The target was YosT, an SPbeta prophage-derived putative transcriptional regulator from Bacillus subtilis.

Its sequence: MKITIEELPELRIAYFRNVGEYGGKQNKELMESFKKWAQLNGVFHNSVILGIPQDDPSITPKEECRYDVGVVLNEDFNVLQPAQVGKLPGGKYAVFLLDHTKEAVSEFWGNIFSEIEKNSLTMRGEPIIERYTSQMIDNHLCEVLVPIQ

The starting nanobody, numbered sequentially along its chain: EVQLVESGGGLVQPGGSLTLSCAASGFSISGISNAWYRQAPGKKRELVAGIDTRGRTRYMDSVKGRFTISRDNAKNSVYLQMNSLRAEDTAVYYCATIPGGAWAELEEPYIPKLWGQGTLVTVSS

Here is the predicted structure of the unmutated complex.
């Protein structure tokens, strides 16, 4: 599996948030709703979309878990309701490019521990993030950003 | 080979104590959340205790005050100290790693991705 290392700056984002137990349907509906909002507000094309599961239910009560879907903003964009403004902290990430399929995701999880060890990396205890560009969406691709030290 | 190996299970009387250990090999537990789960016969596997990389913990209600999860990054190991054991604590105990999760569209985030084979704890007179 090919890994790219990226150092991200702090990013300003416009996002929707769901609070509650993580579930495929709820988080998928949030992503779909956010994409429509971004299209209507002219921020979808040439954009970077992020999916961020902010809380780990093994240590955060499941009803308090936050899932954010956001778009990276240019400095001058005015955020329109109902989106909120937030920041993604900068740092180093191991970036994996995958087909956006259940099969590729399963293979990623099966290999992640050996890939991290093979590349002499150490995970940083922060959320693993899904990332999409419009080109990736058009080609049925996604990126997984694994925070590393 | 990437694996988790539990140890420390056994037969203990009610009110007794056991310490479970989980040794990871083939990868570092540093930077990854870990948890103990248990499964009694005929029941679903349930979360007993979780710990993140910063030492924050959560426990199921029935074990709060009796069980303590801990981790030792230098030994690449996770522990579960079980005190004041009760008959209802009888189960196979599993160690699990919980990497952060993406893919709200394809699968639920923060699902355990690596399990040990389990260690049996029997609490009986």
């Amino acid at each position: 599996m090919k890994i790219t290392i990226e150092e991200l700056p702090e990013l300003r984002i416009a996002y929707f948030r769901n609070v509650g137990e993580y579930g495929g349907k709820q988080n998928k509906e949030l992503m779909e709703s956010f994409k429509k909002w971004a299209q209507l507000n002219g921020v979808f094309h040439n954009s970077v979309i992020l999916g961020i599961p902010q809380d780990d239910p093994s240590i955060t009560p499941k009803e308090e878990c936050r899932y954010d879907v956001g778009v990276v903003l240019n400095e001058d964009f005015n955020v329109l309701q109902p989106a909120q403004v937030g920041k993604l902290p900068g740092g180093k990430y191991a970036v994996f490019l995958l087909d956006h399929t259940k099969e590729a995701v399963s293979e990623f999880w099966g290999n992640i521990f050996s890939e991290i060890e093979k590349n002499s990396l150490t995970m940083r205890g922060e959320p693993i993030i899904e990332r999409y560009t419009s080109q990736m969406i058009d080609n049925h691709l996604c990126e997984v950003l694994v925070p590393i030290q | 080979e990437v694996q988790l190996v539990e140890s420390g299970g056994g037969l203990v009387q009610p009110g007794g104590s056991l310490t479970l250990s989980c040794a990871a090999s083939g990868f570092s537990i540093s930077g990854i959340s870990n948890a103990w789960y248990r499964q009694a016969p005929g029941k679903k596997r349930e979360l007993v205790a979780g710990i993140d990389t910063r030492g924050r913990t959560r426990y199921m209600d029935s074990v709060k005050g009796r069980f303590t999860i801990s981790r030792d990054n230098a030994k690449n190991s996770v522990y579960l100290q079980m005190n004041s054991l009760r008959a209802e604590d009888t189960a196979v105990y599993y160690c699990a790693t919980i990497p952060g999760g993406a893919w709200a569209e394809l699968e639920e985030p923060y699902i355990p991705k690596l399990w040990g084979q389990g260690t049996l704890v029997t609490v009986s007179s």

All structures and changes in binding described here were computed, and none was measured.

The first mutant carried F27K and G31Q in CDR1, and its predicted binding was severely impaired. The binder's Phe27 had rested against target Phe113, while its Gly31 had only grazed target Met123, Arg124 and Gly125. The mutant could not be placed reliably on the target, so its contacts offered no explanation, and neither substitution could be blamed alone. The starting nanobody remained the working design.

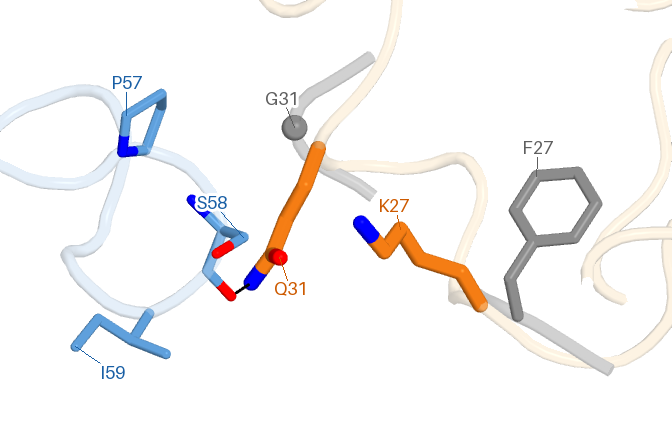
F27K and G31Q near target Pro57, Ser58 and Ile59, with the old binder laid onto the new pose, old side chains in gray, new ones in orange and target residues in blue. Dashes in these pictures mark polar contacts in a single prediction; the discussion ignores those that don't recur across predictions.

W103F with P109L, both in CDR3, made for a far worse predicted binder. Binder Trp103 had nestled against target Val105, Cys142 and Val144. Phenylalanine kept both valines and reached target Trp109 and Glu130, but lost Cys142. The new leucine found target Tyr22, while binder Tyr110 let go of that residue and of target Pro57. The smaller ring may have filled the site less well, though the paired change left this unproven. Neither substitution was kept.

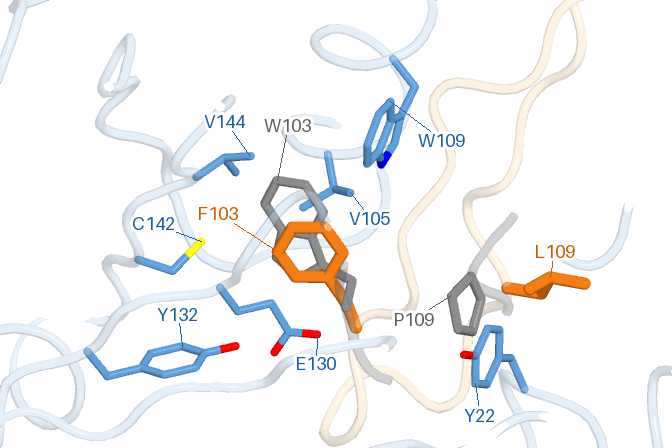
W103F and P109L with target Tyr22, Val105, Trp109, Glu130, Cys142 and Val144.

Under W103N alone, modelled binding was much worse. Asparagine hydrogen-bonded to target Glu130 but gave up target Cys142 and Val144, and the nanobody shifted. New polar bonds apparently could not replace the burial of a large indole ring among hydrophobic side chains. The tryptophan stayed.

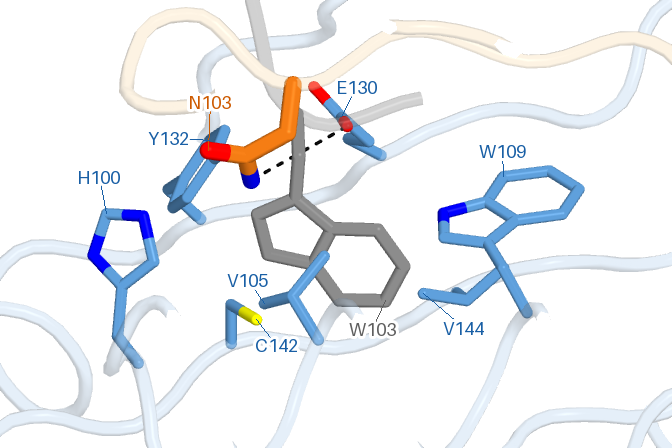
W103N among target Val105, Glu130, Cys142 and Val144.

Next came I51F in CDR2: predicted binding went down sharply. The isoleucine had only brushed target Ile59, and the mutant had no dependable docked position. So marginal a contact hardly explained the loss; perhaps the bulkier ring disturbed the nanobody's own packing. The substitution was dropped.

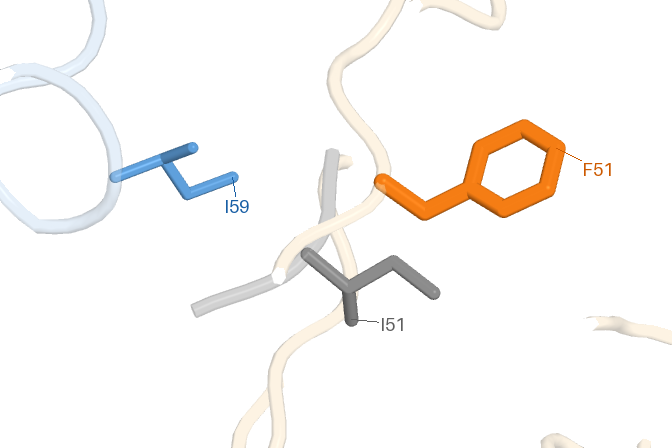
I51F beside target Ile59.

G100Y and P112I together, in CDR3, were predicted to improve binding. The glycine had scarcely reached target Trp109, whereas tyrosine spread across target Pro53, Asp55, Asp56, Pro57, Glu126 and Pro127, with a main-chain hydrogen bond to target Ile128. At binder position 112, proline had had no steady partner, and isoleucine leaned on target Trp109. Both substitutions plausibly filled unused space, though their shares could not be separated. This mutant became the working design.

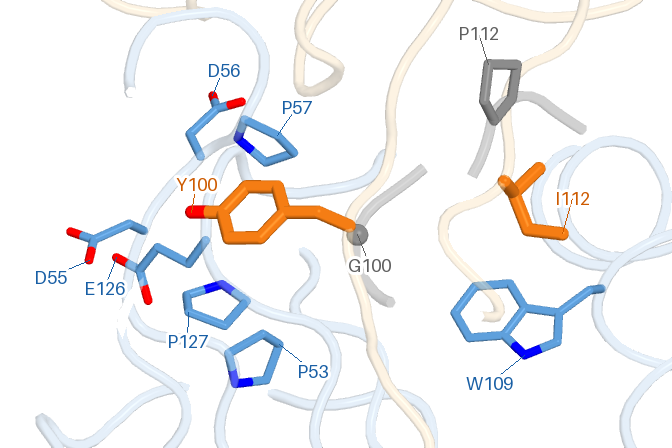
G100Y and P112I with target Pro53, Asp55, Asp56, Pro57, Trp109, Glu126 and Pro127.

When G31T was made in CDR1 of that design, binding was expected to be poorer. Threonine kept the backbone hydrogen bond that glycine now made with target Gly125, touched target Thr122 and bonded to the backbone of target Met123. Elsewhere, however, binder Phe27 lost target Phe113 and binder Thr53 lost target Gly125. Making room for a side chain may have cost more than it returned, and the glycine was retained.

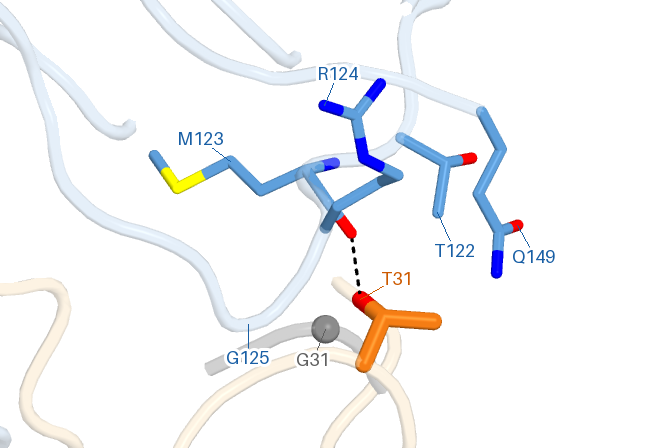
G31T alongside target Thr122, Met123, Arg124 and Gly125.

Computed binding under Y110F and I112E, both in CDR3, was impaired. Both original side chains had lain against target Trp109. Phenylalanine turned instead to target Tyr22 and Pro57, and glutamate found no lasting partner. Uncovering that tryptophan was a likely cause, and a carboxylate is poorly suited to an aromatic face, but either substitution could have contributed. Both were discarded.

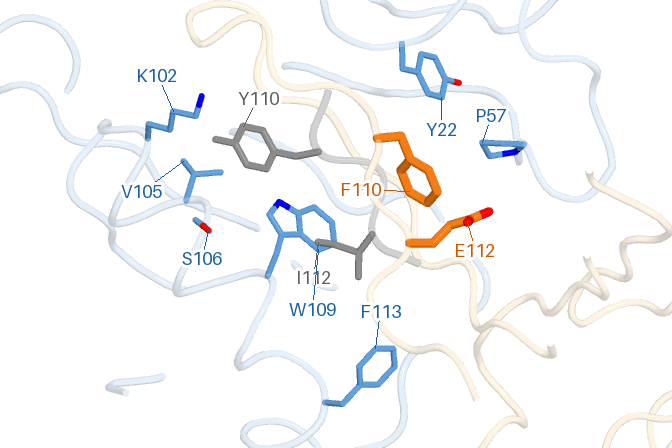
Y110F and I112E with target Tyr22, Pro57, Trp109 and Phe113.

R58S in CDR2 with Y100K in CDR3 made for an essentially unchanged binder in the predictions. Serine kept arginine's contact with target Ile59 but lost target Thr60 and Pro61. Lysine preserved much of tyrosine's footprint, including the backbone bond to target Ile128, and lay among target Asp55, Asp56 and Glu126, where a positive charge could be welcome. The substitutions may each have been harmless, or may have offset one another. The working design stood.

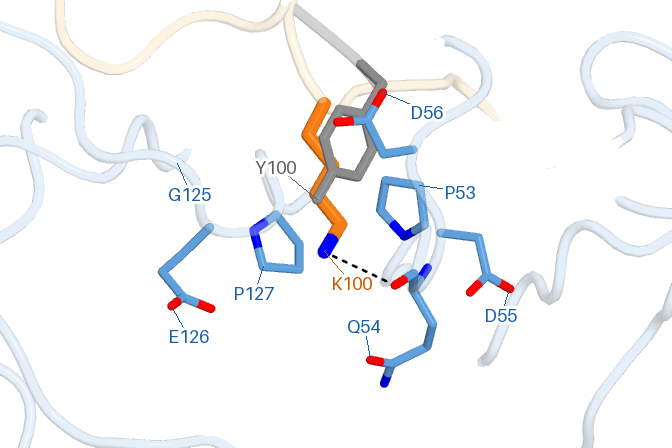
Y100K with target Pro53, Gln54, Asp55, Asp56, Glu126 and Pro127.

Under G50F, in CDR2, predicted binding was far worse. The glycine had sat just within reach of target Ser58 and Ile59, and with phenylalanine no convincing complex emerged. There may have been no room for a ring, either against that target loop or within the nanobody. The mutant was set aside.

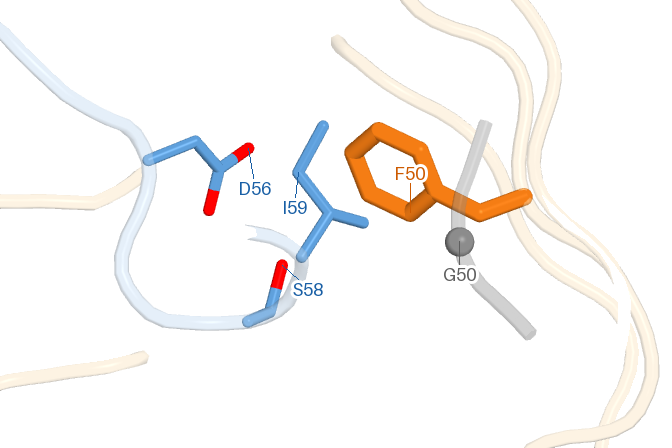
G50F near target Asp56, Ser58 and Ile59.

Then came I112R in CDR3: modelled binding went down slightly. Arginine traded isoleucine's contact with target Trp109 for a hydrogen bond to target Ser106 and contact with target Gly110. Binder Trp103 also lost touch with that tryptophan. The new interactions seemed to repay most, but not all, of the lost hydrophobic packing, and isoleucine stayed.

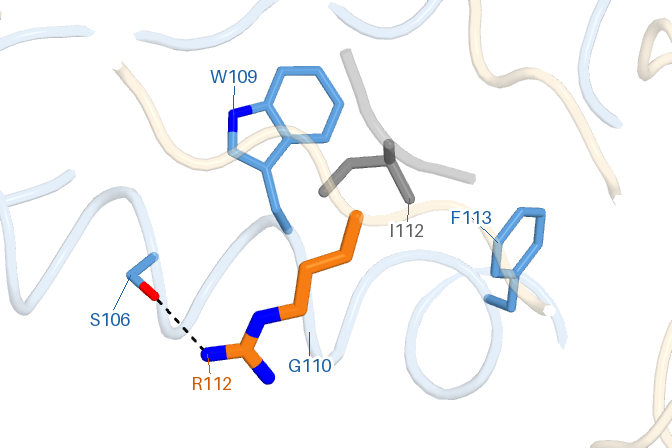
I112R with target Ser106, Trp109, Gly110 and Phe113.

G50T, in CDR2, was predicted to impair binding severely. Where glycine had made only glancing contact, threonine hydrogen-bonded to the backbone of target Ser58, but binder Phe27 and Ile32 came away from target Phe113. Since both a large ring and a modest polar side chain had failed here, the position probably needed glycine's small size or backbone freedom. Glycine was kept.

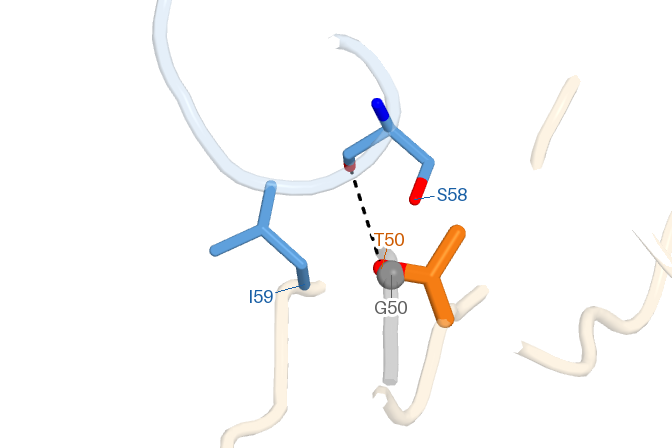
G50T beside target Ser58 and Ile59.

With P99F and Y100H made together in CDR3, binding was expected to be much poorer. Phenylalanine kept proline's contact with target Phe113 and added target Met123. Histidine held the backbone bond to target Ile128 but lost tyrosine's packing against target Pro57, Glu126 and Pro127, and the nanobody settled into a different position. Crowding by the phenylalanine, reduced coverage by the histidine, or both could have been responsible. Neither went forward.

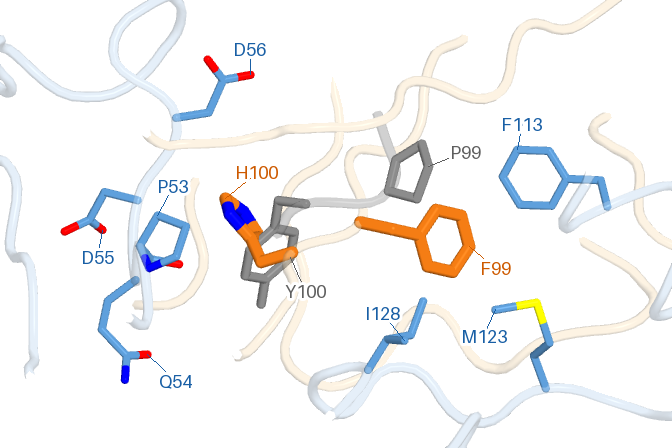
P99F and Y100H with target Pro53, Asp55, Asp56, Phe113, Met123 and Ile128.

Predicted binding under P99V alone was improved. Proline had touched only target Phe113, whereas valine engaged the target's Trp109, Ile112 and Phe113 together. A compact, branched side chain appeared to suit this hydrophobic helix face. Binder Phe27 and Ile32 lost target Phe113 here too, which suggested that those losses alone had not explained the earlier setbacks. The valine joined the working design.

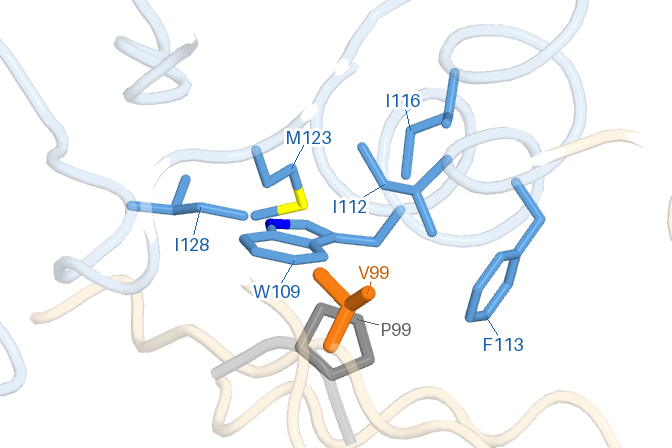
P99V against the target's Trp109, Ile112, Phe113 and Ile116.

P109V, also in CDR3, made for a better predicted binder. Proline had touched target Tyr22 and Gly23, and valine kept only the tyrosine, so the local contacts did not explain the gain. Removing proline's constraint may have let the loop settle: binder Tyr100 gained a hydrogen bond to the backbone of target Pro53, and binder Ala102 came to rest on the same residue. The substitution was kept.

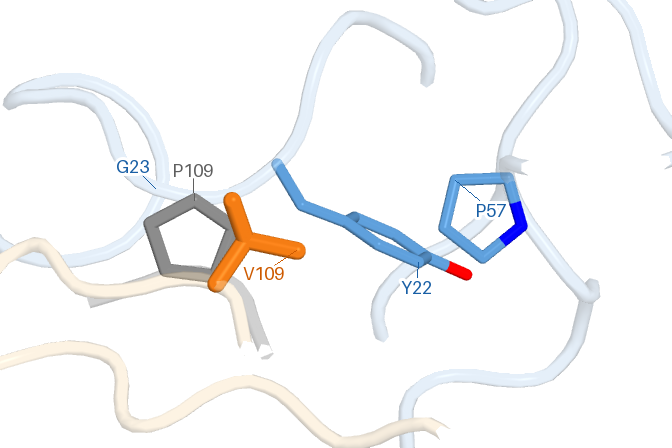
P109V with target Tyr22, Gly23 and Pro57.

The best design overall thus carried P99V, G100Y, P109V and P112I, all in CDR3. It was predicted to bind far better than the starting nanobody, through a confidently modelled interface.

Its sequence: EVQLVESGGGLVQPGGSLTLSCAASGFSISGISNAWYRQAPGKKRELVAGIDTRGRTRYMDSVKGRFTISRDNAKNSVYLQMNSLRAEDTAVYYCATIVYGAWAELEEVYIIKLWGQGTLVTVSS

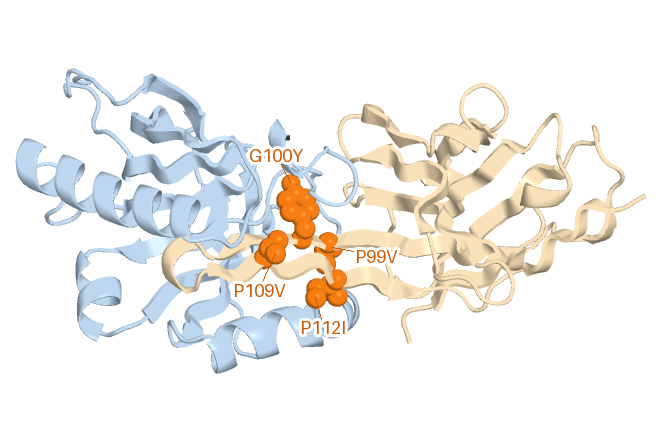
The whole final complex, with the target in pale blue, the binder in pale orange and the side chains that differ from the start as orange spheres.

What the predictions favored for YosT was a CDR3 that covered its hydrophobic surfaces. That meant tryptophan at binder position 103, against target Val105, Cys142 and Val144, and branched aliphatic residues at binder positions 99 and 112, against the target's Trp109, Ile112 and Phe113. Binder position 100 suited a large side chain reaching the target stretch from Pro53 to Pro57, with tyrosine retained and lysine comparable when paired with R58S. Valine was preferred to proline at binder position 109. Around this core, binder Glu105, Glu107 and Glu108 formed salt bridges with target Lys35, Lys28 and Lys102 respectively, although no mutant tested their worth.

The predictions disfavored shrinking binder Trp103, adding side chains at binder Gly31 or Gly50, replacing binder Ile51 with phenylalanine and, more mildly, putting a charge at binder position 112. They also argued against trading hydrophobic packing in this core for an extra hydrogen bond.